# Reworking a minibinder against a Phenylobacterium response regulator

The starting design is a helical, 79-residue minibinder that sits across a helix and a neighboring loop of its target, a response regulator from Phenylobacterium sp.

The target sequence, possibly a single domain of the protein: MPASATPSSAAPAPASPTVVLVDDDVALLQALRFALEIDGFRVVTCETGEQLVEIPLPAEACLVIDFRLSGLDGLAALDDLRRRGVTLPAILITSYASPALHARARCAQAVVLEKPLLGDVLTTCIREVLAPG

The starting binder: SRKERSKERLDRLSSSELLAILEFVRRFQAIRRGERRFSEARIKKIRDRAREILDPEEFEEAIDTLSEGDLERYARRIF

In silico complex, binder last:
């Protein structure tokens, strides 16, 4: 009977799934971080595309990147990571995704979400890209 | 009305404050519908953070009165 097993078999789960959020709106970034943390995610934040390409990334994470960043844009940052061999799943957030943007995102292996992020659409997408298959 | 007063209060929030409140309202409404479950510790954490933005009566009023359509309209203001 599992009740005889130590609590370690039901102990704290492996590290919470990690999301790396990239957005240059710092106040909005912190509000979204708190919301994701409430849903059980560990959150790393970047304010620029340059920060994203410079930090050590977790081995397991979902990248959530705003396309419009000051400086290096979100797809350019992701392209740089892909060239360096980073294969983390990525979600690109944009106000409007033209067919050309969809093609660029597909080449960078990013799922596109259009603003506004309504209901549970972001957390659902994060869980989908982190799940096998 | 209560809904009109709730909307007036939300209209004064910054985008980050509004995002936080909308996310918290959605979660409590989902709990009431049996769609989400949070520990008491997490519920307290949400309420403590919400109190920094709205007083408890204002927050409860938002939970009680905001529709999905209202939440969508406010989300468009943020993004």
């Amino acid at each position: 009977m599992p009740a005889s097993a130590t609590p370690s078999s039901a102990a704290p789960a492996p590290a919470s799934p990690t999301v790396v959020l990239v957005d240059d709106d710092v106040a909005l970034l912190q509000a979204l971080r708190f919301a994701l943390e409430i849903d059980g995610f560990r959150v790393v934040t970047c304010e620029t595309g340059e920060q994203l390409v410079e930090i050590p990334l977790p081995a397991e994470a979902c990248l959530v990147i705003d396309f419009r960043l000051s400086g290096l844009d979100g797809l350019a940052a992701l392209d740089d990571l892909r060239r360096r061999g980073v294969t983390l799943p990525a979600i690109l957030i944009t106000s409007y995704a033209s067919p050309a943007l969809h093609a660029r995102a597909r080449c960078a292996q990013a799922v596109v979400l259009e603003k506004p992020l309504l209901g549970d659409v972001l957390t659902t997408c994060i869980r989908e890209v982190l799940a096998p298959g | 009305s209560r809904k009109e007063r709730s909307k007036e209060r939300l209209d004064r929030l910054s985008s980050s404050e509004l995002l936080a409140i909308l996310e918290f309202v959605r979660r409590f409404q989902a709990i009431r519908r049996g769609e989400r479950r949070f520990s008491e510790a997490r519920i307290k954490k949400i309420r403590d953070r919400a109190r920094e933005i709205l007083d408890p009566e204002e927050f409860e009023e938002a939970i009680d009165t905001l529709s999905e359509g209202d939440l969508e309209r406010y989300a468009r203001r943020i993004f």

The binder's second and third helices cover a mostly hydrophobic stretch of the target helix, from Ala27 to Ile38. Beside it, binder Arg27 and Arg36 form salt bridges with target Asp39. The target loop from Lys115 to Asp120 meets the binder's second helix, fifth helix and tail.

Every structure here, and every gain, loss or tie, is a computational estimate rather than a measurement. Each design is built from the running best and compared with it.

## 1. Position 45

Does changing the binder's lysine 45 to alanine help or hurt binding? Neither, by prediction. Lys45, on the third helix, rests against target Phe34, which alanine only grazes. That contact appears dispensable, and the starting design remains the running best.

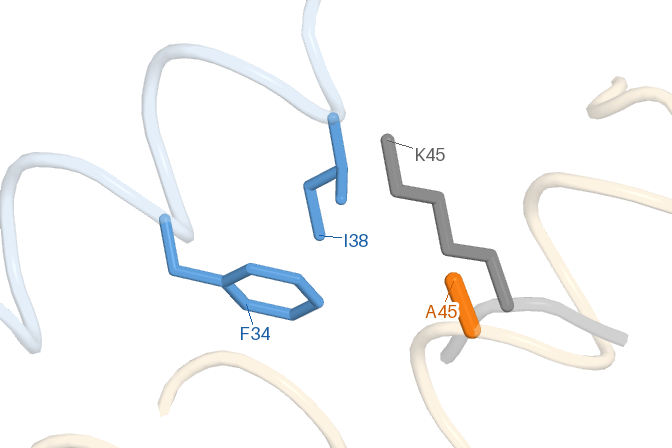
Lysine 45 to alanine near target Phe34 and Ile38, with the old side chain gray, the new one orange and target residues blue. These views use one predicted model apiece and draw its polar contacts as dashes; the text counts only contacts that most of the models share.

## 2. Position 26

True or false: arginine 26 to tryptophan would outperform the running best. True, it is predicted to bind better, and it carries forward.

On the second helix, Arg26 hydrogen-bonds to the backbone of target Gly119 and pairs with Asp120. Tryptophan gives up those polar links and lies against target Leu118 and Gly119. Binder Glu72 and Phe79 lose some loop contacts, but covering this nonpolar patch with a broad ring seems to be worth more.

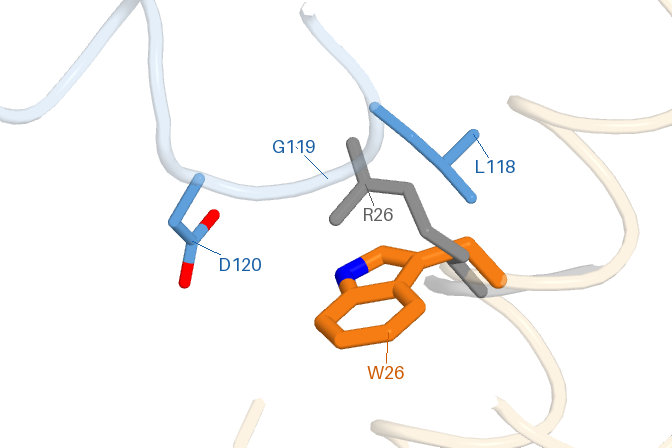
Arginine 26 to tryptophan beside target Leu118, Gly119 and Asp120.

## 3. Position 16

Would you keep serine 16 to leucine or drop it? Drop it; predicted binding suffers badly. Ser16, on the second helix, fits against target Ala27 and Leu28. With leucine the binder cannot be placed reliably, perhaps because there is little room for a larger side chain.

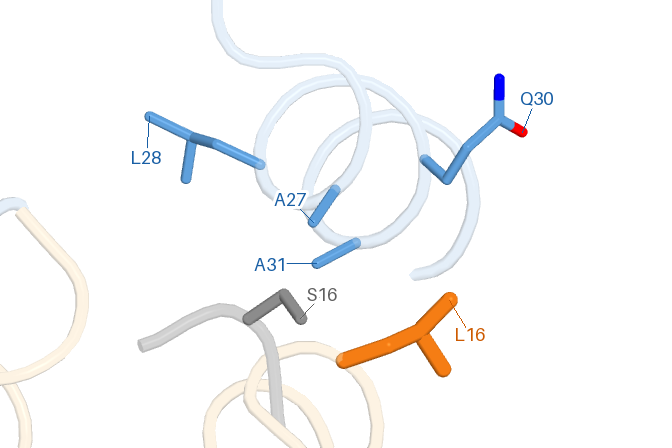
Serine 16 to leucine near target Ala27, Leu28, Gln30 and Ala31.

## 4. Positions 16, 19 and 72

Is combining serine 16 to alanine, leucine 19 to phenylalanine and glutamate 72 to methionine bad news? No, good news: predicted binding rises, and all three join the running best.

Ala16 stays against target Ala27, and Phe19 covers target Leu28, Ala31 and Leu32 as leucine did. On the fifth helix, Met72 settles onto target Pro116 and Leu118, which glutamate hardly reached. Elsewhere, binder Glu23 gains a hydrogen bond to the backbone of target Gly119. Better hydrophobic matching is a plausible reason, though no replacement can take the credit alone.

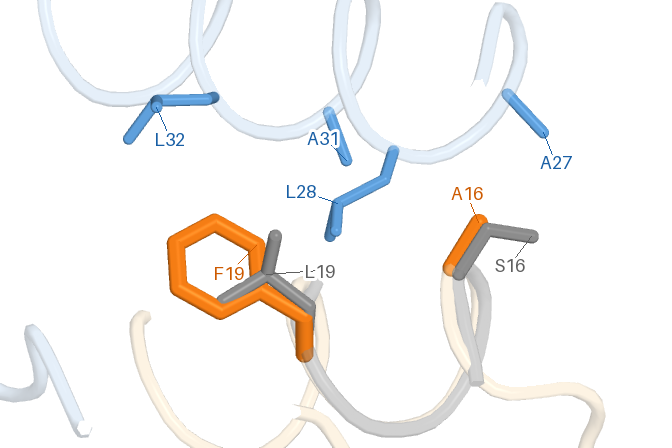
Leucine 19 to phenylalanine and serine 16 to alanine, with target Ala27, Leu28, Ala31 and Leu32.

## 5. Position 38

Does phenylalanine 38 to tryptophan improve binding? No, it makes modelled binding worse and is set aside. Phe38, in a binder loop, leans on target Ile38, whereas tryptophan only brushes target Asp39. Binder Arg42 picks up contact with that isoleucine as Arg27 loses it. The larger ring probably fits this spot poorly.

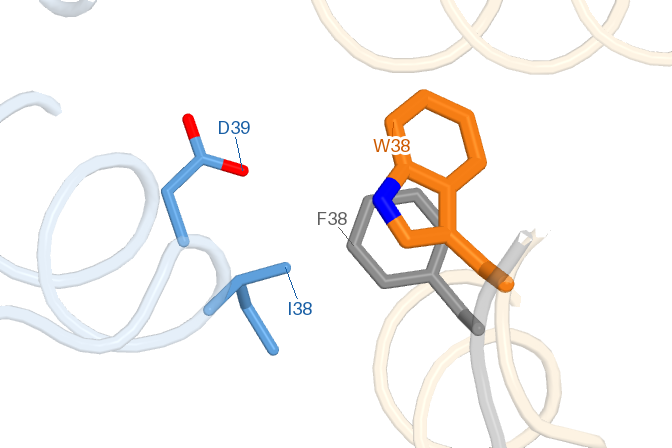
Phenylalanine 38 to tryptophan near target Ile38 and Asp39.

## 6. Positions 19, 20 and 42

Do phenylalanine 19 to glycine, alanine 20 to isoleucine and arginine 42 to glutamine together help or hurt? They hurt predicted binding greatly, so none stays.

Gly19 abandons target Leu28, Ala31 and Leu32. Ile20 gains contact with target Ala31, and Gln42 keeps the hydrogen bond to the backbone of target Ile38 while adding packing there. Losing the ring for a helix-loosening glycine is the likeliest cause, although this design does not isolate it.

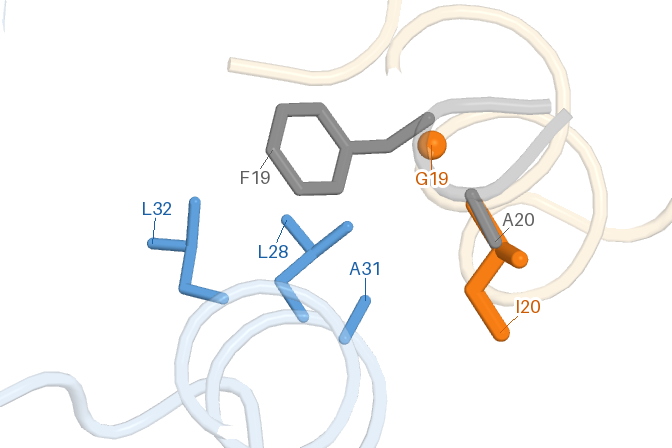
Phenylalanine 19 to glycine and alanine 20 to isoleucine, with target Leu28, Ala31 and Leu32.

## 7. Positions 16 and 75

True or false: alanine 16 to methionine with alanine 75 to tryptophan would beat the running best. False, it is predicted to fall far short. Ala16 sits against target Ala27, and Ala75, on the fifth helix, against target Pro116 and Leu118. Enlarging both leaves no dependable binding arrangement. Either could be crowding the interface, and both alanines stay.

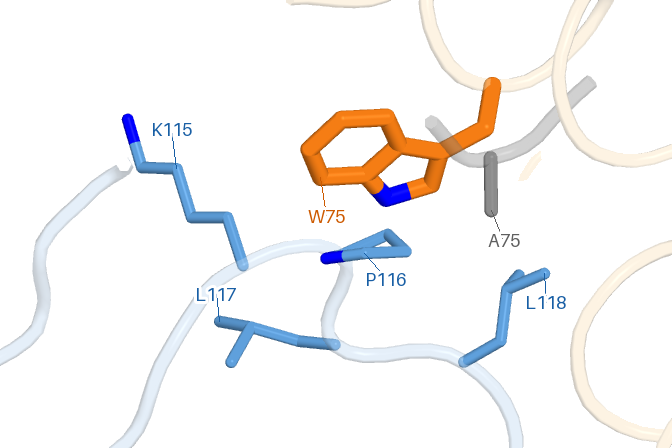
Alanine 75 to tryptophan beside target Lys115 through Leu118.

## 8. Position 38

Would you keep phenylalanine 38 to tyrosine or drop it? Keep it; computed binding improves, giving a new running best. Tyrosine preserves the packing against target Ile38 and adds a hydrogen bond to Asp39, though binder Arg27 slips off the isoleucine. Unlike tryptophan, it retains a ring size that seems to fit, with a hydroxyl suited to the nearby carboxylate.

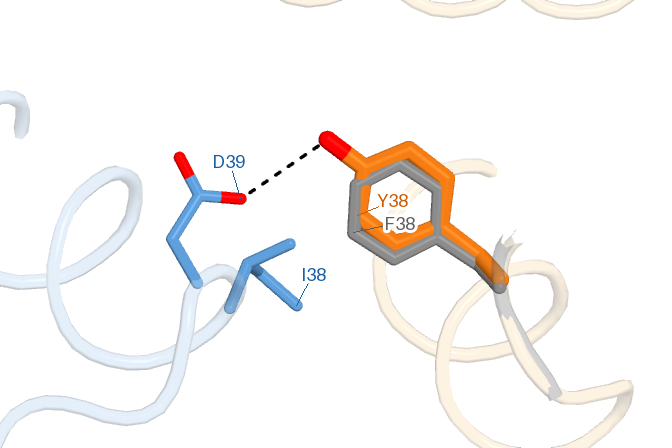
Phenylalanine 38 to tyrosine near target Ile38 and Asp39.

## 9. Position 45

Is lysine 45 to alanine bad news in this setting? No, the prediction is neutral, and lysine stays. Lys45 now lies against target Ile38, while alanine merely skims Phe34 and Ile38. Whichever residue the lysine touches, it appears to add little.

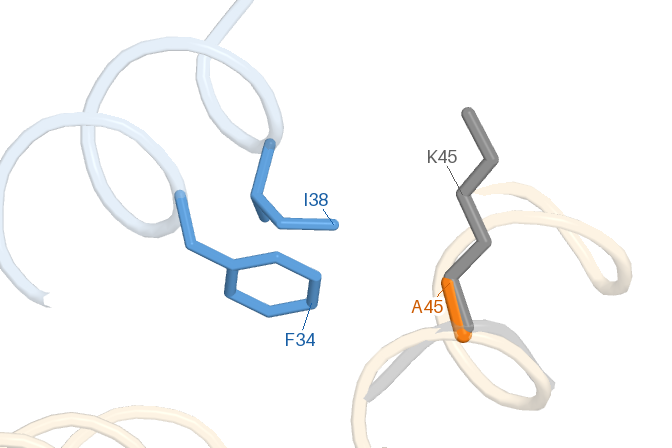
Lysine 45 to alanine beside target Phe34 and Ile38.

## 10. Positions 27, 36 and 79

Does combining arginine 27 to glycine, arginine 36 to leucine and phenylalanine 79 to aspartate improve binding? No, predicted binding is far worse, and the design is dropped.

Both arginines pair with target Asp39, and the terminal Phe79 rests on target Lys115 and Pro116. After the replacements, the binder's placement is uncertain. Removing the aspartate's positive partners could explain this, but the individual effects cannot be separated.

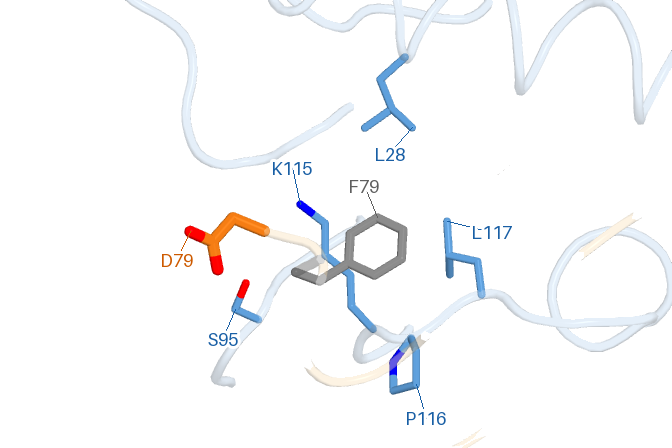
Phenylalanine 79 to aspartate, overlaid on the earlier design's pose, near target Leu28, Ser95 and Lys115 through Leu117.

## 11. Position 27

Does arginine 27 to methionine alone help or hurt? It hurts modelled binding severely, so arginine stays. Arg27 reaches from the second helix to form a salt bridge with target Asp39, while the uncharged methionine finds no lasting contact. That charge pair looks like an anchor.

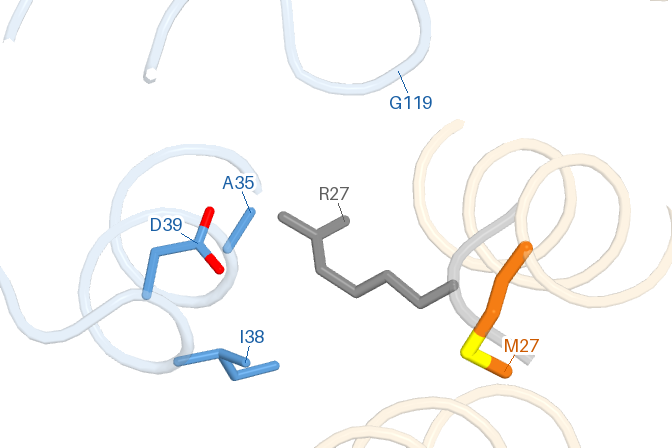
Arginine 27 to methionine near target Ala35, Ile38, Asp39 and Gly119.

## 12. Positions 49 and 79

True or false: arginine 49 to lysine with phenylalanine 79 to asparagine would outperform the running best. True, by prediction, and both carry forward.

Lys49, on the third helix, lies against target Phe34 as arginine did. Asn79 trades packing against target Lys115 and Pro116 for a backbone hydrogen bond with Lys115, and binder Trp26 regains contact with target Leu118. The tail may sit more comfortably, but either replacement could be responsible.

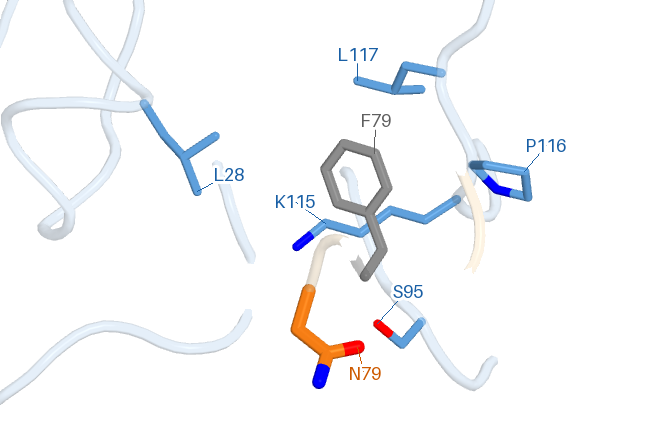
Phenylalanine 79 to asparagine near target Leu28, Ser95 and Lys115 through Leu117.

## 13. Position 20

Would you keep alanine 20 to threonine or drop it? Either way; expected binding hardly shifts. Both side chains only graze target Ala31 from the second helix, so threonine's extra atoms seem to find nothing useful. The running best retains alanine.

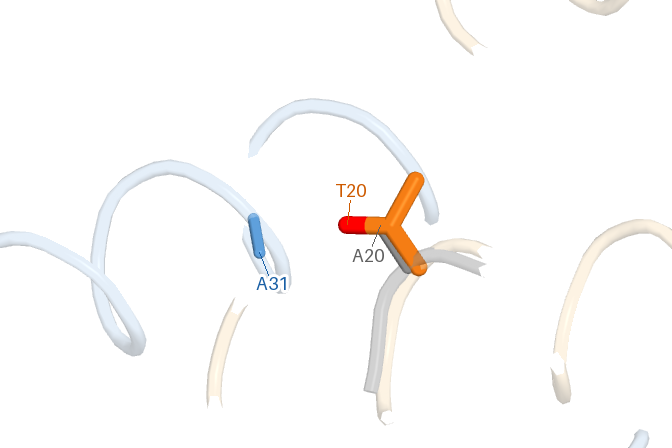
Alanine 20 to threonine beside target Ala31.

## 14. Position 27

Is arginine 27 to methionine bad news for the updated running best? Yes, predicted binding suffers heavily again, and the replacement is rejected. Without the salt bridge to target Asp39, no trustworthy arrangement emerges, which strengthens the case for a positive charge here.

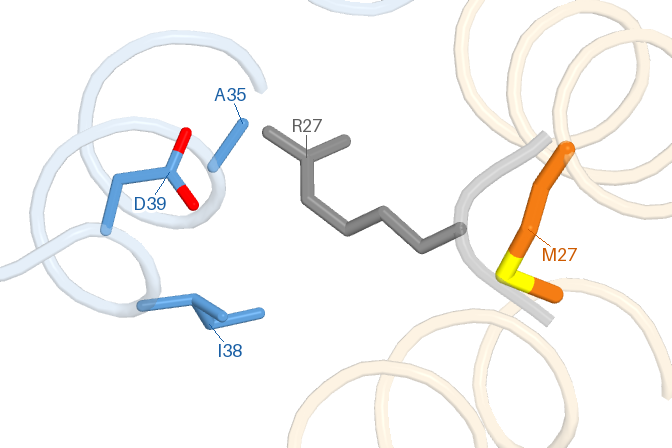
Arginine 27 to methionine near target Ala35, Ile38 and Asp39.

## 15. Position 76

Does arginine 76 to lysine improve binding? No, it is computed to be roughly neutral, and arginine stays. Both reach from the fifth helix to rest on target Pro116, probably using the hydrocarbon stretch they have in common.

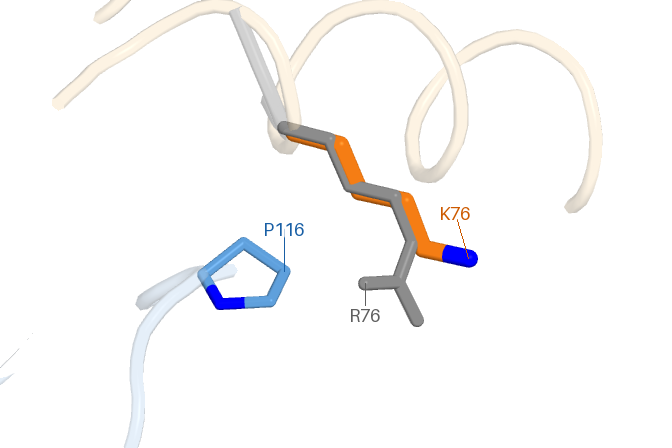
Arginine 76 to lysine beside target Pro116.

## 16. Position 56

Does proline 56 to alanine help or hurt? Neither, in the prediction. This fourth-helix position makes no persistent target contact with either side chain, which fits the tie. Proline remains.

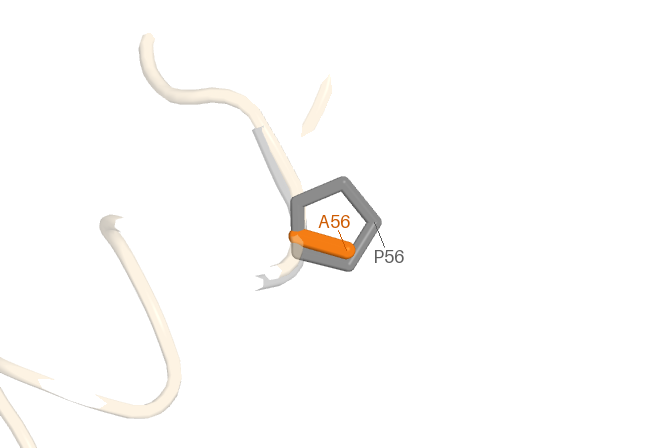
Proline 56 to alanine, with no target residue close enough to draw.

## 17. Position 23

True or false: glutamate 23 to glutamine would beat the running best. False, the two are predicted to tie, so glutamate stays. From the second helix, Glu23 hydrogen-bonds to the target backbone at Gly119, and glutamine does so at Leu117. One link apparently substitutes for the other, with no need for a charge.

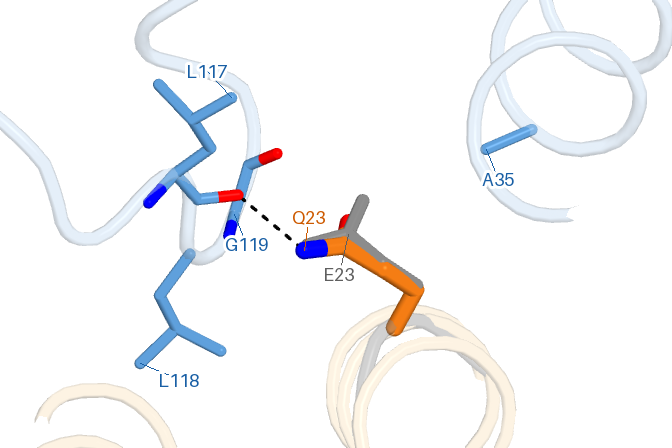
Glutamate 23 to glutamine near target Ala35 and Leu117 through Gly119.

## 18. Position 26

Would you keep tryptophan 26 to lysine or drop it? Drop it; modelled binding falls sharply.

Trp26 spreads over target Leu118, Gly119 and Asp120, whereas lysine offers just a hydrogen bond to the Gly119 backbone. Binder Glu23 and Asn79 also lose their hydrogen bonds to the target loop, and Leu71 its packing there. New contacts, including a salt bridge from binder Arg36 to target Asp39, do not compensate. As with the original arginine, a flexible, charged chain seems less suitable than a broad ring.

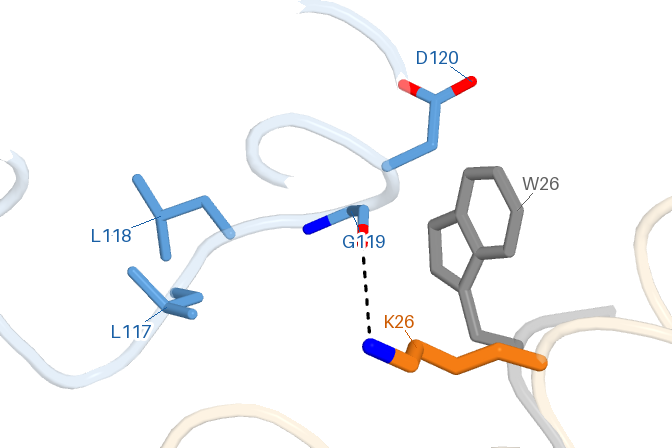
Tryptophan 26 to lysine beside target Leu117 through Asp120.

## What this target wants

The best overall is design 12: SRKERSKERLDRLSSAELFAILEFVWRFQAIRRGERRYSEARIKKIRDKAREILDPEEFEEAIDTLSEGDLMRYARRIN

It carries Ala16, Phe19, Trp26, Tyr38, Lys49, Met72 and Asn79, and is predicted to bind far better than the start, with a confidently modelled interface.

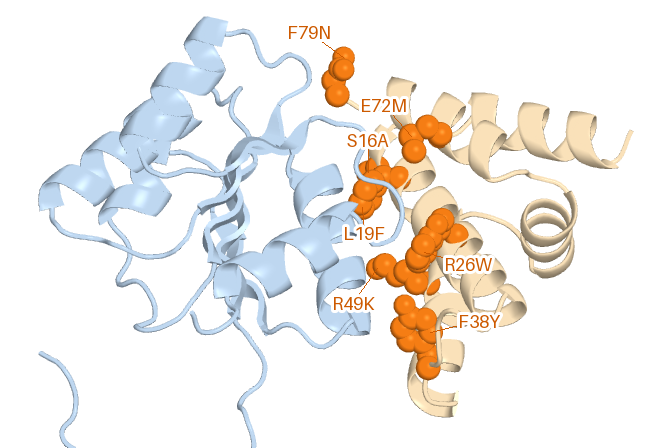
The final complex, with the target pale blue, the binder pale orange and side chains that differ from the start as orange spheres.

The predictions most clearly favor three binder residues: a positive Arg27 paired with target Asp39, an aromatic Trp26 over target Leu118 through Asp120, and Tyr38 linking target Ile38 and Asp39 with its ring and hydroxyl.

Combined replacements give softer support to a small residue at binder position 16, a large hydrophobic one at 19 over target Leu28, Ala31 and Leu32, and methionine at 72 against target Pro116 and Leu118. Binder Lys49 and Asn79 are favored as a pair, while positions 20, 23, 45, 56 and 76 tolerate the single replacements tried.

In the binder, the predictions argue against removing the charge at 27, putting lysine at 26, or enlarging 16 to leucine or 38 to tryptophan. Glycine at 19 and tryptophan at 75 also look risky, though neither is tried alone.